The target is an archaeal HigB family toxin from a type II toxin-antitoxin system.

Target sequence: MEYSLEFDEGWDHYFKKLDKSMKGRVWKKILQLKGNIPSRHLKKGLDFYVSEIGQYRLCYKIDGKKMAKTIYFVGTHKEYEKWLGI

Starting antibody Fv, numbered sequentially along each chain: VH: QVQLQESGPGLVKPSETLSLTCTVSGGSISFEELSWIRQPPGKGLEWIGYIYDDGRSNYNPSLKSRVTISVDTAKNQFSLNLNSVTAADTAVYYCARRAMDITPSRTLSDVSDVWGQGTPVTVSS VL: DIVMTQSPLSLPVTPGEPASMSCRSSQSLEDDDGDSLFDWYLQKPGQSPQLLIYLVDYRASGVSDRFSGSGSGTNFTLKISRVEAEDVGVYYCMQYYDSPETFGPGTKVDIK

Structure prediction before any mutation:
Amino acid sequence: MEYSLEFDEGWDHYFKKLDKSMKGRVWKKILQLKGNIPSRHLKKGLDFYVSEIGQYRLCYKIDGKKMAKTIYFVGTHKEYEKWLGI
Amino acid sequence: QVQLQESGPGLVKPSETLSLTCTVSGGSISFEELSWIRQPPGKGLEWIGYIYDDGRSNYNPSLKSRVTISVDTAKNQFSLNLNSVTAADTAVYYCARRAMDITPSRTLSDVSDVWGQGTPVTVSS
Amino acid sequence: DIVMTQSPLSLPVTPGEPASMSCRSSQSLEDDDGDSLFDWYLQKPGQSPQLLIYLVDYRASGVSDRFSGSGSGTNFTLKISRVEAEDVGVYYCMQYYDSPETFGPGTKVDIK
Repeated sequence: MEYSLEFDEGWDHYFKKLDKSMKGRVWKKILQLKGNIPSRHLKKGLDFYVSEIGQYRLCYKIDGKKMAKTIYFVGTHKEYEKWLGI
Repeated sequence: QVQLQESGPGLVKPSETLSLTCTVSGGSISFEELSWIRQPPGKGLEWIGYIYDDGRSNYNPSLKSRVTISVDTAKNQFSLNLNSVTAADTAVYYCARRAMDITPSRTLSDVSDVWGQGTPVTVSS
Repeated sequence: DIVMTQSPLSLPVTPGEPASMSCRSSQSLEDDDGDSLFDWYLQKPGQSPQLLIYLVDYRASGVSDRFSGSGSGTNFTLKISRVEAEDVGVYYCMQYYDSPETFGPGTKVDIK
């Protein structure tokens, strides 16, 4: 049983900036999200899950009823803090 | 369906510049990895380099002093220039495009990795 | 440069039987997450190379489920569960963990 993957409208902006090796690493992580993997939920009223890929952060939401994950962001830790507004 | 086609002269004299163009149809080249690879007669594959349309590039160090890859996004084309060729540069030259795309409905798509059919280049006087 | 080696260089096969080939890298291809930046390509006679397996074990679009990839670190394997005549050609492994990107010398698969 697999999750469907969807991408937020802003996703392209973040992914396109990655170099080749990082695109490969991020894409492997995205493909793994199709499965039921351990996922770390953000706190403080932020309804996102995050995965770490070296110095990068991949952020997504999970809808267990629809069996869907929506990917919103990938970027450095600094970009991630800016994206969150903190 | 994305297609790539190499074009350029099949015969180049020693010491001259090899110039090839790859035309991409059925897909955009914006923010996609655009590569050149070559295969000498009866031998394996040698990566030449890649470029993105924003100028990020990487070249094989063995060729870096002689090679330039360029992009013309308006024509959906990218090109290879290899200076000062010798007989060792005789090979079939391939262009390739690799994309990790999403669909227009914003769902996961497969990795797209498409090569041209290859164009033979002979370096001879 | 990361040197890729393949074994065997020539692999005679019988249709209907399984086949296996290996690729080794001169250094680990694993990133911090244990994922290897490693692909398999097939070049059929008279054709350009085509992506077969990407990121070690993901089949490219349109590739038969008879093909499977595995491995990690420096040791990678491609298997064909049941060989067909259309599988003949040269199989290349490729890494893009470090520059320059490098291919193995190829395993030539032919029908016996």

All structures and binding effects described here are computed, not measured.

## Mutant 1

Heavy R56E/R106W/L108W is combined with light Y58H. Heavy Arg56 hydrogen-bonds to the target backbone from Lys16 to Leu18, while Arg106 bonds to the backbone of target Phe7 and Asp8 and forms a salt bridge with Asp12. Heavy Leu108 packs against target Leu5, Phe7, Trp27 and Lys34, and light Tyr58 against Lys28 and Leu31.

According to the prediction, this mutant binds far worse than the starting design. No reliable pose emerges, but losing both arginines' side-chain bonds is a plausible cause.

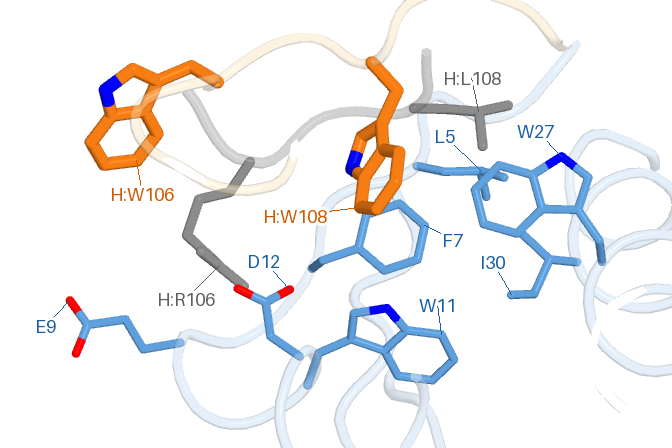
Heavy L108W/R106W is overlaid on the earlier pose near target Phe7, Asp12 and Trp27, with old side chains gray, new ones orange and target residues blue. These views use one predicted model apiece and draw its polar contacts as dashes; some don't hold up in repeat predictions, and the text doesn't count them.

## Mutant 2

The edits are heavy E33R/Y50V/R106H/L108Q. Glu33 forms a salt bridge with target Lys20, which Tyr50 also touches; Arg106 and Leu108 meet the target around Phe7.

Under these edits, predicted affinity falls sharply. The binding mode is uncertain. Arginine may repel target Lys20, and glutamine probably suits the nonpolar patch poorly.

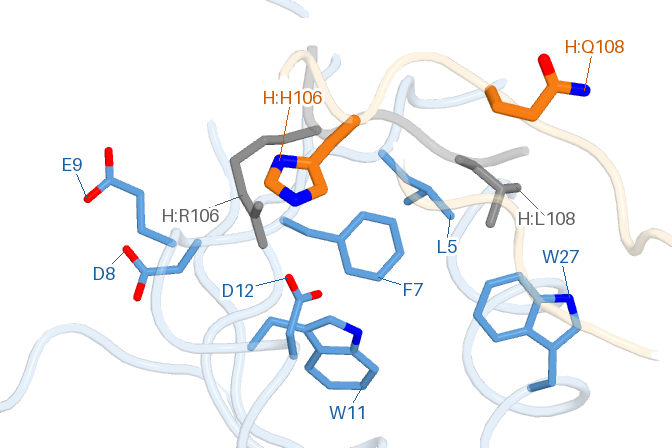
Heavy R106H/L108Q is overlaid on the earlier pose beside target Phe7, Asp12 and Trp27.

## Mutant 3

Heavy E33D/R106G accompanies light D35F/L37F. Heavy Glu33 and Arg106 pair with target Lys20 and Asp12, respectively. Light Asp35 touches target Lys28, and Leu37 lies against Ser21, Gly24 and Arg25.

The short version: much worse predicted binding. The model finds no convincing pose. Glycine cannot supply arginine's salt bridge, which may contribute.

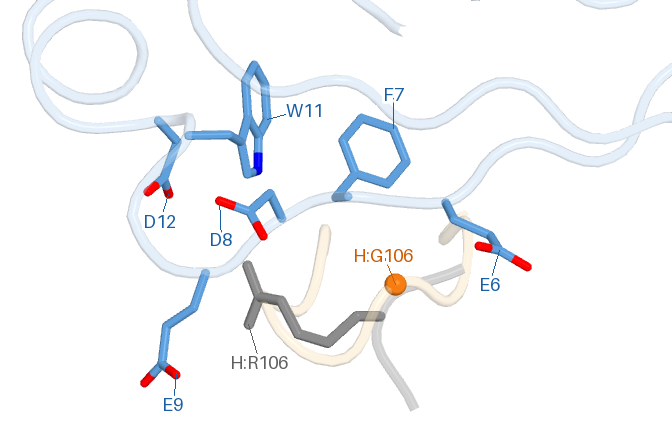
Heavy R106G is shown with target Phe7, Asp8 and Asp12.

## Mutant 4

This mutant carries heavy E33D/Y52F/D101L and light D35E. Heavy Glu33 pairs with target Lys20, Tyr52 grazes Asp19, Lys20 and Lys23, and Asp101 brushes Trp27. Light Asp35 touches target Lys28.

According to the prediction, it binds about as well as the starting design, which is retained. Heavy Asp33 switches its salt bridge to target Lys23, and Phe52 packs more closely. Heavy Arg56 loses its bond to target Leu18, so small gains and losses may cancel.

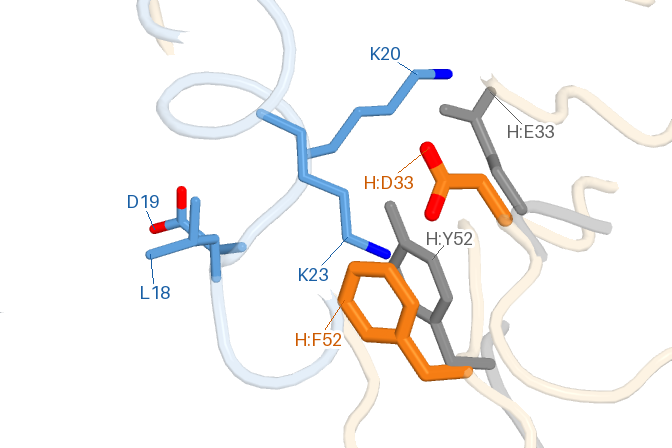
Heavy Y52F/E33D is shown with target Asp19, Lys20 and Lys23.

## Mutant 5

Heavy R106K/L108Y is joined by light L37R/Y58N. The original heavy residues flank target Phe7, while light Leu37 covers Gly24 and Arg25, and Tyr58 meets Lys28 and Leu31.

Under these edits, computed affinity drops steeply. No pose is dependable. Lysine keeps arginine's charge without its hydrogen-bonding geometry, and light Arg37 may repel target Arg25.

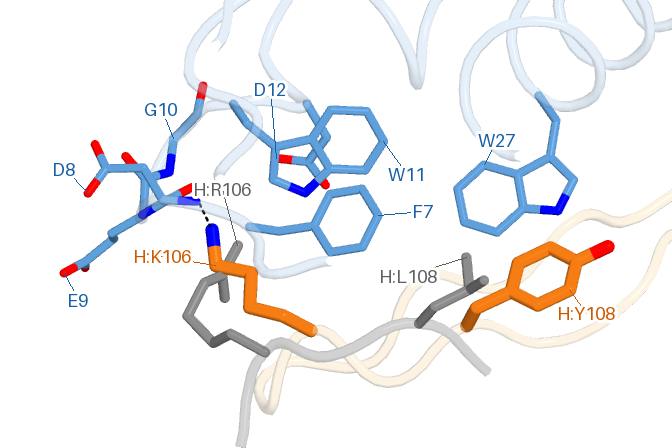
Heavy R106K/L108Y is shown near target Phe7, Asp12 and Trp27.

## Mutant 6

Heavy I102L is paired with light L37F. Heavy Ile102 touches target Phe7, and light Leu37 rests on the helix at Ser21, Gly24 and Arg25.

In short, binding is predicted to be far weaker. Both replacements keep their partners, although heavy Met100 loses target Lys23 and light Leu55 loses its backbone hydrogen bond with Lys28. A ring may fit poorly over the helix, but the contacts do not explain so large a decline.

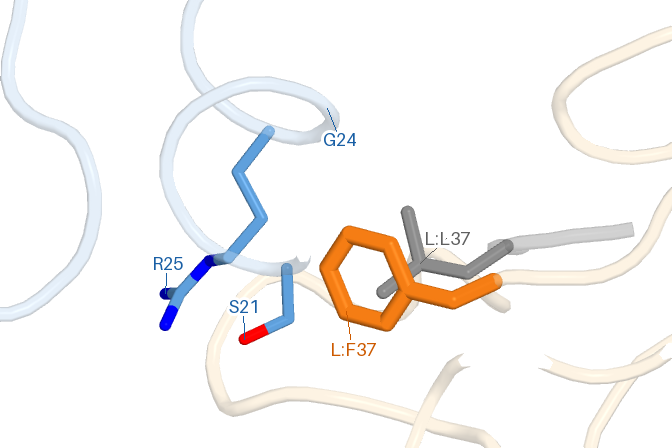
Light L37F is shown against target Ser21, Gly24 and Arg25.

## Mutant 7

The edits are heavy F31V/Y50D and light L55Y/D57G. Heavy Phe31 contacts target Lys16 and Lys23, and Tyr50 touches Lys20. Light Leu55 and Asp57 hold target Lys28 through a backbone hydrogen bond and a salt bridge, respectively.

The prediction has this mutant binding far worse than the best design so far. Heavy Asp50 gains a salt bridge with target Lys20, Val31 shifts to Phe15, and light Tyr55 reaches Trp27. These apparently cannot offset the lost bonds to target Lys23 and Lys28.

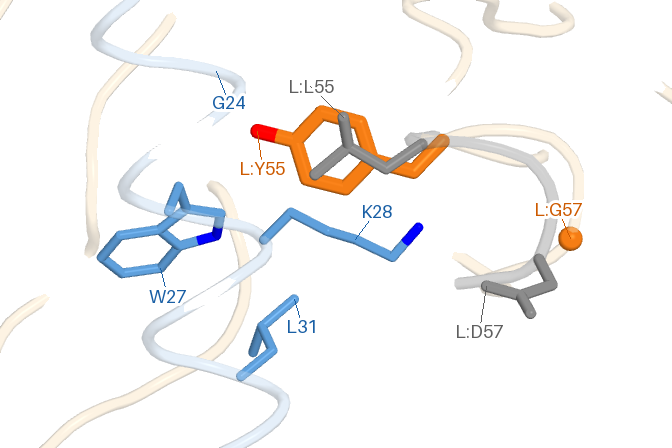
Light L55Y/D57G is shown with target Trp27 and Lys28.

## Mutant 8

Heavy D101N/I102F/L108W comes with light D31I. Heavy Asp101 grazes target Trp27, Ile102 and Leu108 share Phe7, and light Asp31 pairs with Arg25.

With these edits, modelled affinity goes down greatly. Heavy Phe102 moves to target Trp11 and Phe15, Trp108 lacks the Leu5 contact, and light Ile31 cannot form a salt bridge. Heavy Arg56 also loses backbone bonds, suggesting that the larger rings displace the antibody.

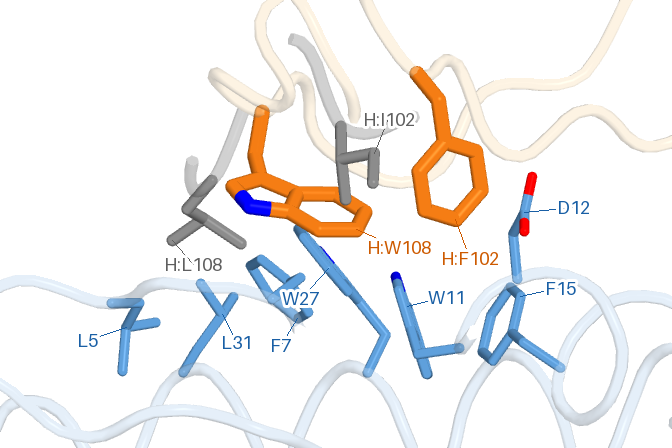
Heavy L108W/I102F is shown among target Phe7, Trp11, Phe15 and Trp27.

## Mutant 9

Heavy F31Y/L108F is combined with light D32S/D35E. Heavy Phe31 touches target Lys16, and Leu108 sits among Leu5, Phe7 and Trp27. Light Asp32 pairs with target Arg25, and Asp35 touches Lys28.

The short version: binding is expected to be much poorer. Heavy Tyr31 keeps its contacts and light Glu35 gains a salt bridge with target Lys28, but Ser32 disengages. Heavy Phe108 only skims target Trp27, perhaps because its ring does not fit the patch.

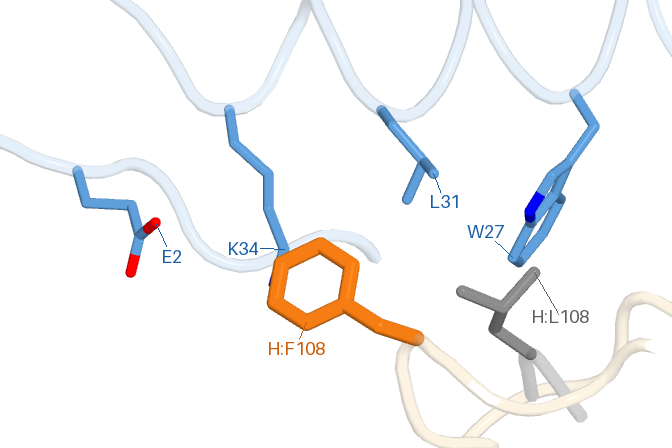
Heavy L108F is shown near target Trp27, Leu31 and Lys34, with the old binder overlaid on the new pose.

## Mutant 10

The edits are heavy Y50L/R106Q. Tyr50 touches target Lys20, and Arg106 engages Phe7, Asp8, Glu9 and Asp12.

According to the prediction, binding is weaker than in the best design so far. Leu50 still meets target Lys20, but Gln106 keeps only the backbone-to-backbone bond with Phe7. This acidic stretch probably needs arginine's charge and hydrogen-bond donors.

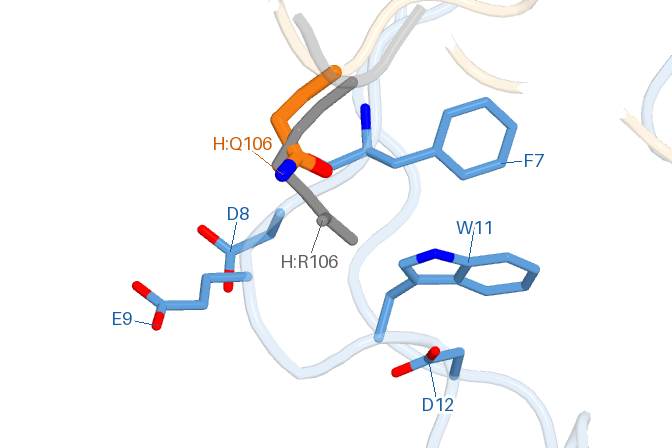
Heavy R106Q is shown with target Phe7, Asp8, Glu9 and Asp12.

## Mutant 11

This mutant carries heavy L108I/V111P. Leu108 contacts target Leu5, Phe7, Trp27 and Lys34, while Val111 brushes Trp27.

Under these edits, expected affinity goes down. Ile108 trades target Lys34 for Leu31, and Pro111 remains peripheral. Light Asp35 gains a salt bridge with target Lys28 as Leu55 loses its bond there. The contacts offer no clear explanation.

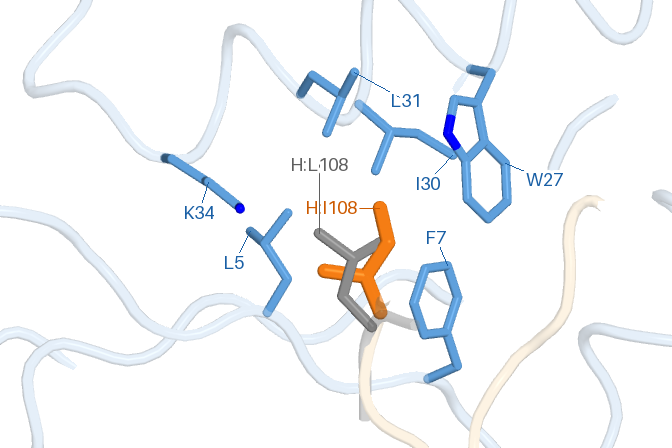
Heavy L108I is shown among target Leu5, Phe7, Trp27 and Leu31.

## Mutant 12

The edits are heavy E33W/T107W. Glu33 pairs with target Lys20, and Thr107 grazes Leu5 and Phe7.

In brief, modelled binding is worse. Trp33 packs against target Lys20 and Lys23, while Trp107 spreads over Ser4, Leu5, Glu6 and Ala68. Light Leu55 loses its bond with target Lys28, so the added bulk may disturb the fit elsewhere.

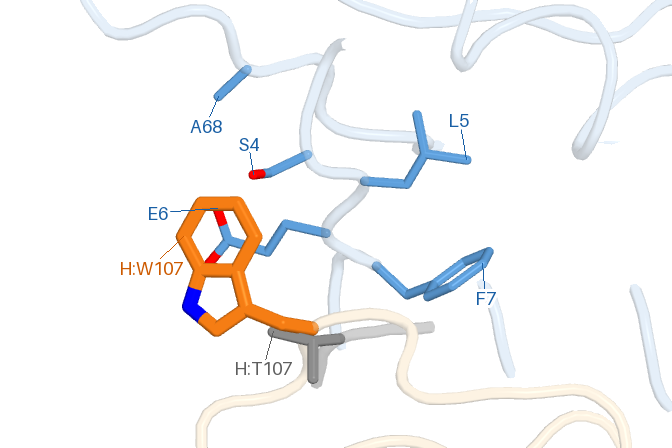
Heavy T107W is shown with target Ser4, Leu5, Glu6 and Ala68.

## Mutant 13

The edits are light D35E/L37Q/D57Y/Y58H. Asp35, Asp57 and Tyr58 surround target Lys28, and Leu37 covers Gly24.

This mutant is predicted to bind far worse than the best design so far. Its placement is unresolved. Losing both a salt bridge and nonpolar packing along the target helix could be responsible.

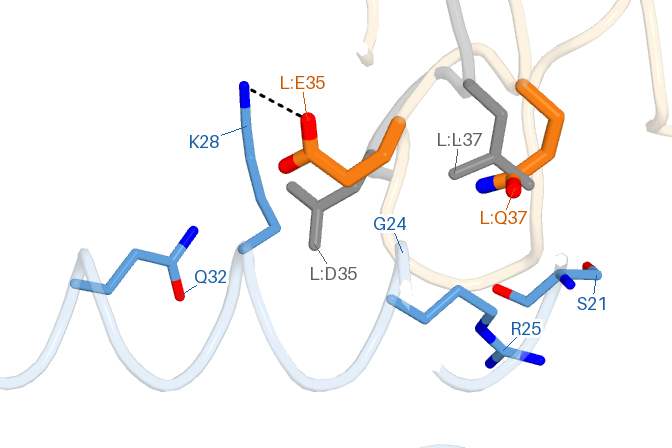
Light L37Q/D35E is shown with target Gly24, Arg25 and Lys28.

## Mutant 14

Heavy T107V is paired with light Y58I. Heavy Thr107 skims target Leu5 and Phe7, and light Tyr58 packs against Lys28 and Leu31.

With this pair, computed affinity declines. Heavy Val107 only brushes target Leu5, light Ile58 scarcely reaches Leu31, and light Asp33 loses its salt bridge with Arg25. Tyrosine's broad ring probably covers the helix better.

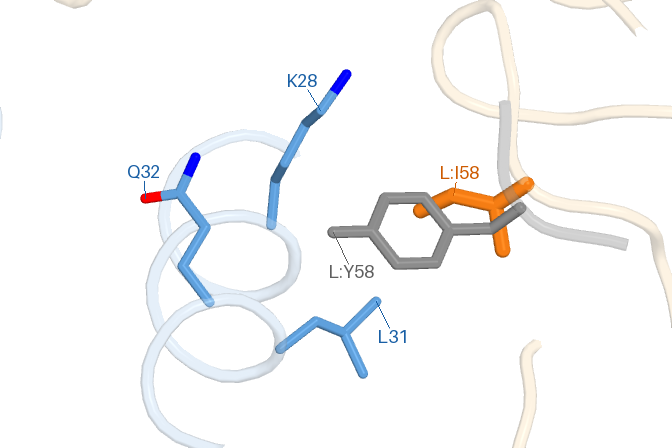
Light Y58I is shown beside target Lys28, Leu31 and Gln32.

## Mutant 15

The edits are heavy L108Y/S109W. Leu108 occupies the patch around target Phe7 and Trp27, and Ser109 grazes Trp27.

The short version: far worse predicted binding, so the starting design remains the best so far. No trustworthy pose is obtained. Adjacent large rings may crowd target Trp27.

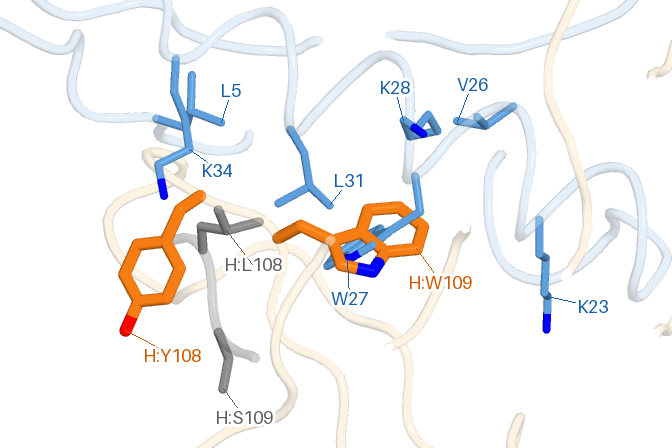
Heavy L108Y/S109W is overlaid on the earlier pose near target Leu5, Trp27 and Leu31.

## Mutant 16

The edits are heavy E33S/M100F. Glu33 pairs with target Lys20, and Met100 packs against Phe15, Lys23, Gly24 and Trp27.

According to the prediction, this mutant binds better than the best design so far, and both edits are carried forward. Ser33 touches target Lys20 without a salt bridge, and Phe100 retains methionine's partners. Heavy Tyr52 gains packing with target Asp19, and light Tyr96 with Ser21. A rigid ring may better suit this partly aromatic pocket, although neither edit is tested alone.

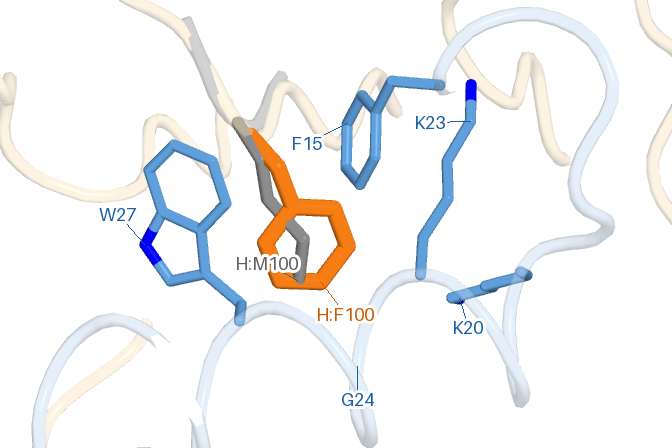
Heavy M100F is shown among target Phe15, Lys23, Gly24 and Trp27.

## Mutant 17

Heavy D101N/T107R/L108P and light Y96F are added to mutant 16. There, heavy Asp101 brushes target Trp27, Thr107 skims Leu5 to Phe7, and Leu108 touches Phe7 and Trp27. Light Tyr96 meets target Lys20 and Ser21.

Under these edits, predicted affinity goes up, and all are kept. Heavy Pro108 reaches target Leu5 as well as Phe7 and Trp27, while Asn101 and Arg107 stay peripheral. Light Phe96 keeps its partners, and Leu55 gains target Gly24. Proline may stiffen the loop while fitting the patch, but its contribution is not isolated.

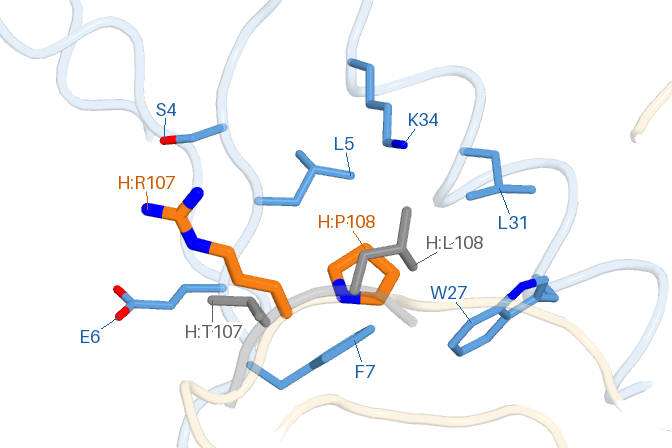
Heavy L108P/T107R is shown with target Leu5, Phe7 and Trp27.

## Design preferences

The best design overall is mutant 17, carrying heavy E33S/M100F/D101N/T107R/L108P and light Y96F. It has a confidently modelled interface and is predicted to bind far better than the start.

Final sequence: VH: QVQLQESGPGLVKPSETLSLTCTVSGGSISFESLSWIRQPPGKGLEWIGYIYDDGRSNYNPSLKSRVTISVDTAKNQFSLNLNSVTAADTAVYYCARRAFNITPSRRPSDVSDVWGQGTPVTVSS VL: DIVMTQSPLSLPVTPGEPASMSCRSSQSLEDDDGDSLFDWYLQKPGQSPQLLIYLVDYRASGVSDRFSGSGSGTNFTLKISRVEAEDVGVYYCMQFYDSPETFGPGTKVDIK

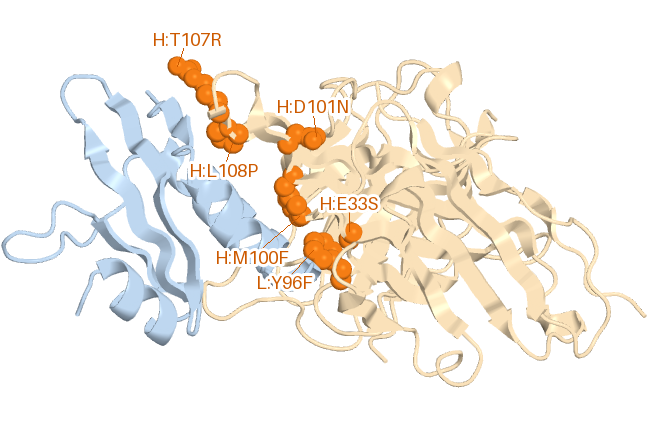
The final complex shows the target in pale blue and the binder in pale orange, with side chains that differ from the start as orange spheres.

The predictions favor nonpolar packing around target Phe7, Phe15 and Trp27, supplied by heavy Phe100, Ile102 and a compact Pro108. They also favor arginine at heavy 106, facing target Asp12 and the nearby backbone, and retain heavy Arg56 against the backbone from Lys16 to Leu18.

Along the basic target helix, the preferred design places light Asp31 at Arg25, Glu101 at Lys20 and Asp35 at Lys28. Light Leu37, Leu55 and Tyr58 cover this helix, and heavy Phe31, Tyr50 and Tyr52 pack near its start. Heavy 33 can be small and uncharged.

The predictions argue against aromatic residues at heavy 108 and against replacing heavy Arg106, light Leu37 or light Tyr58. Because every mutant combines edits, these preferences remain inferences.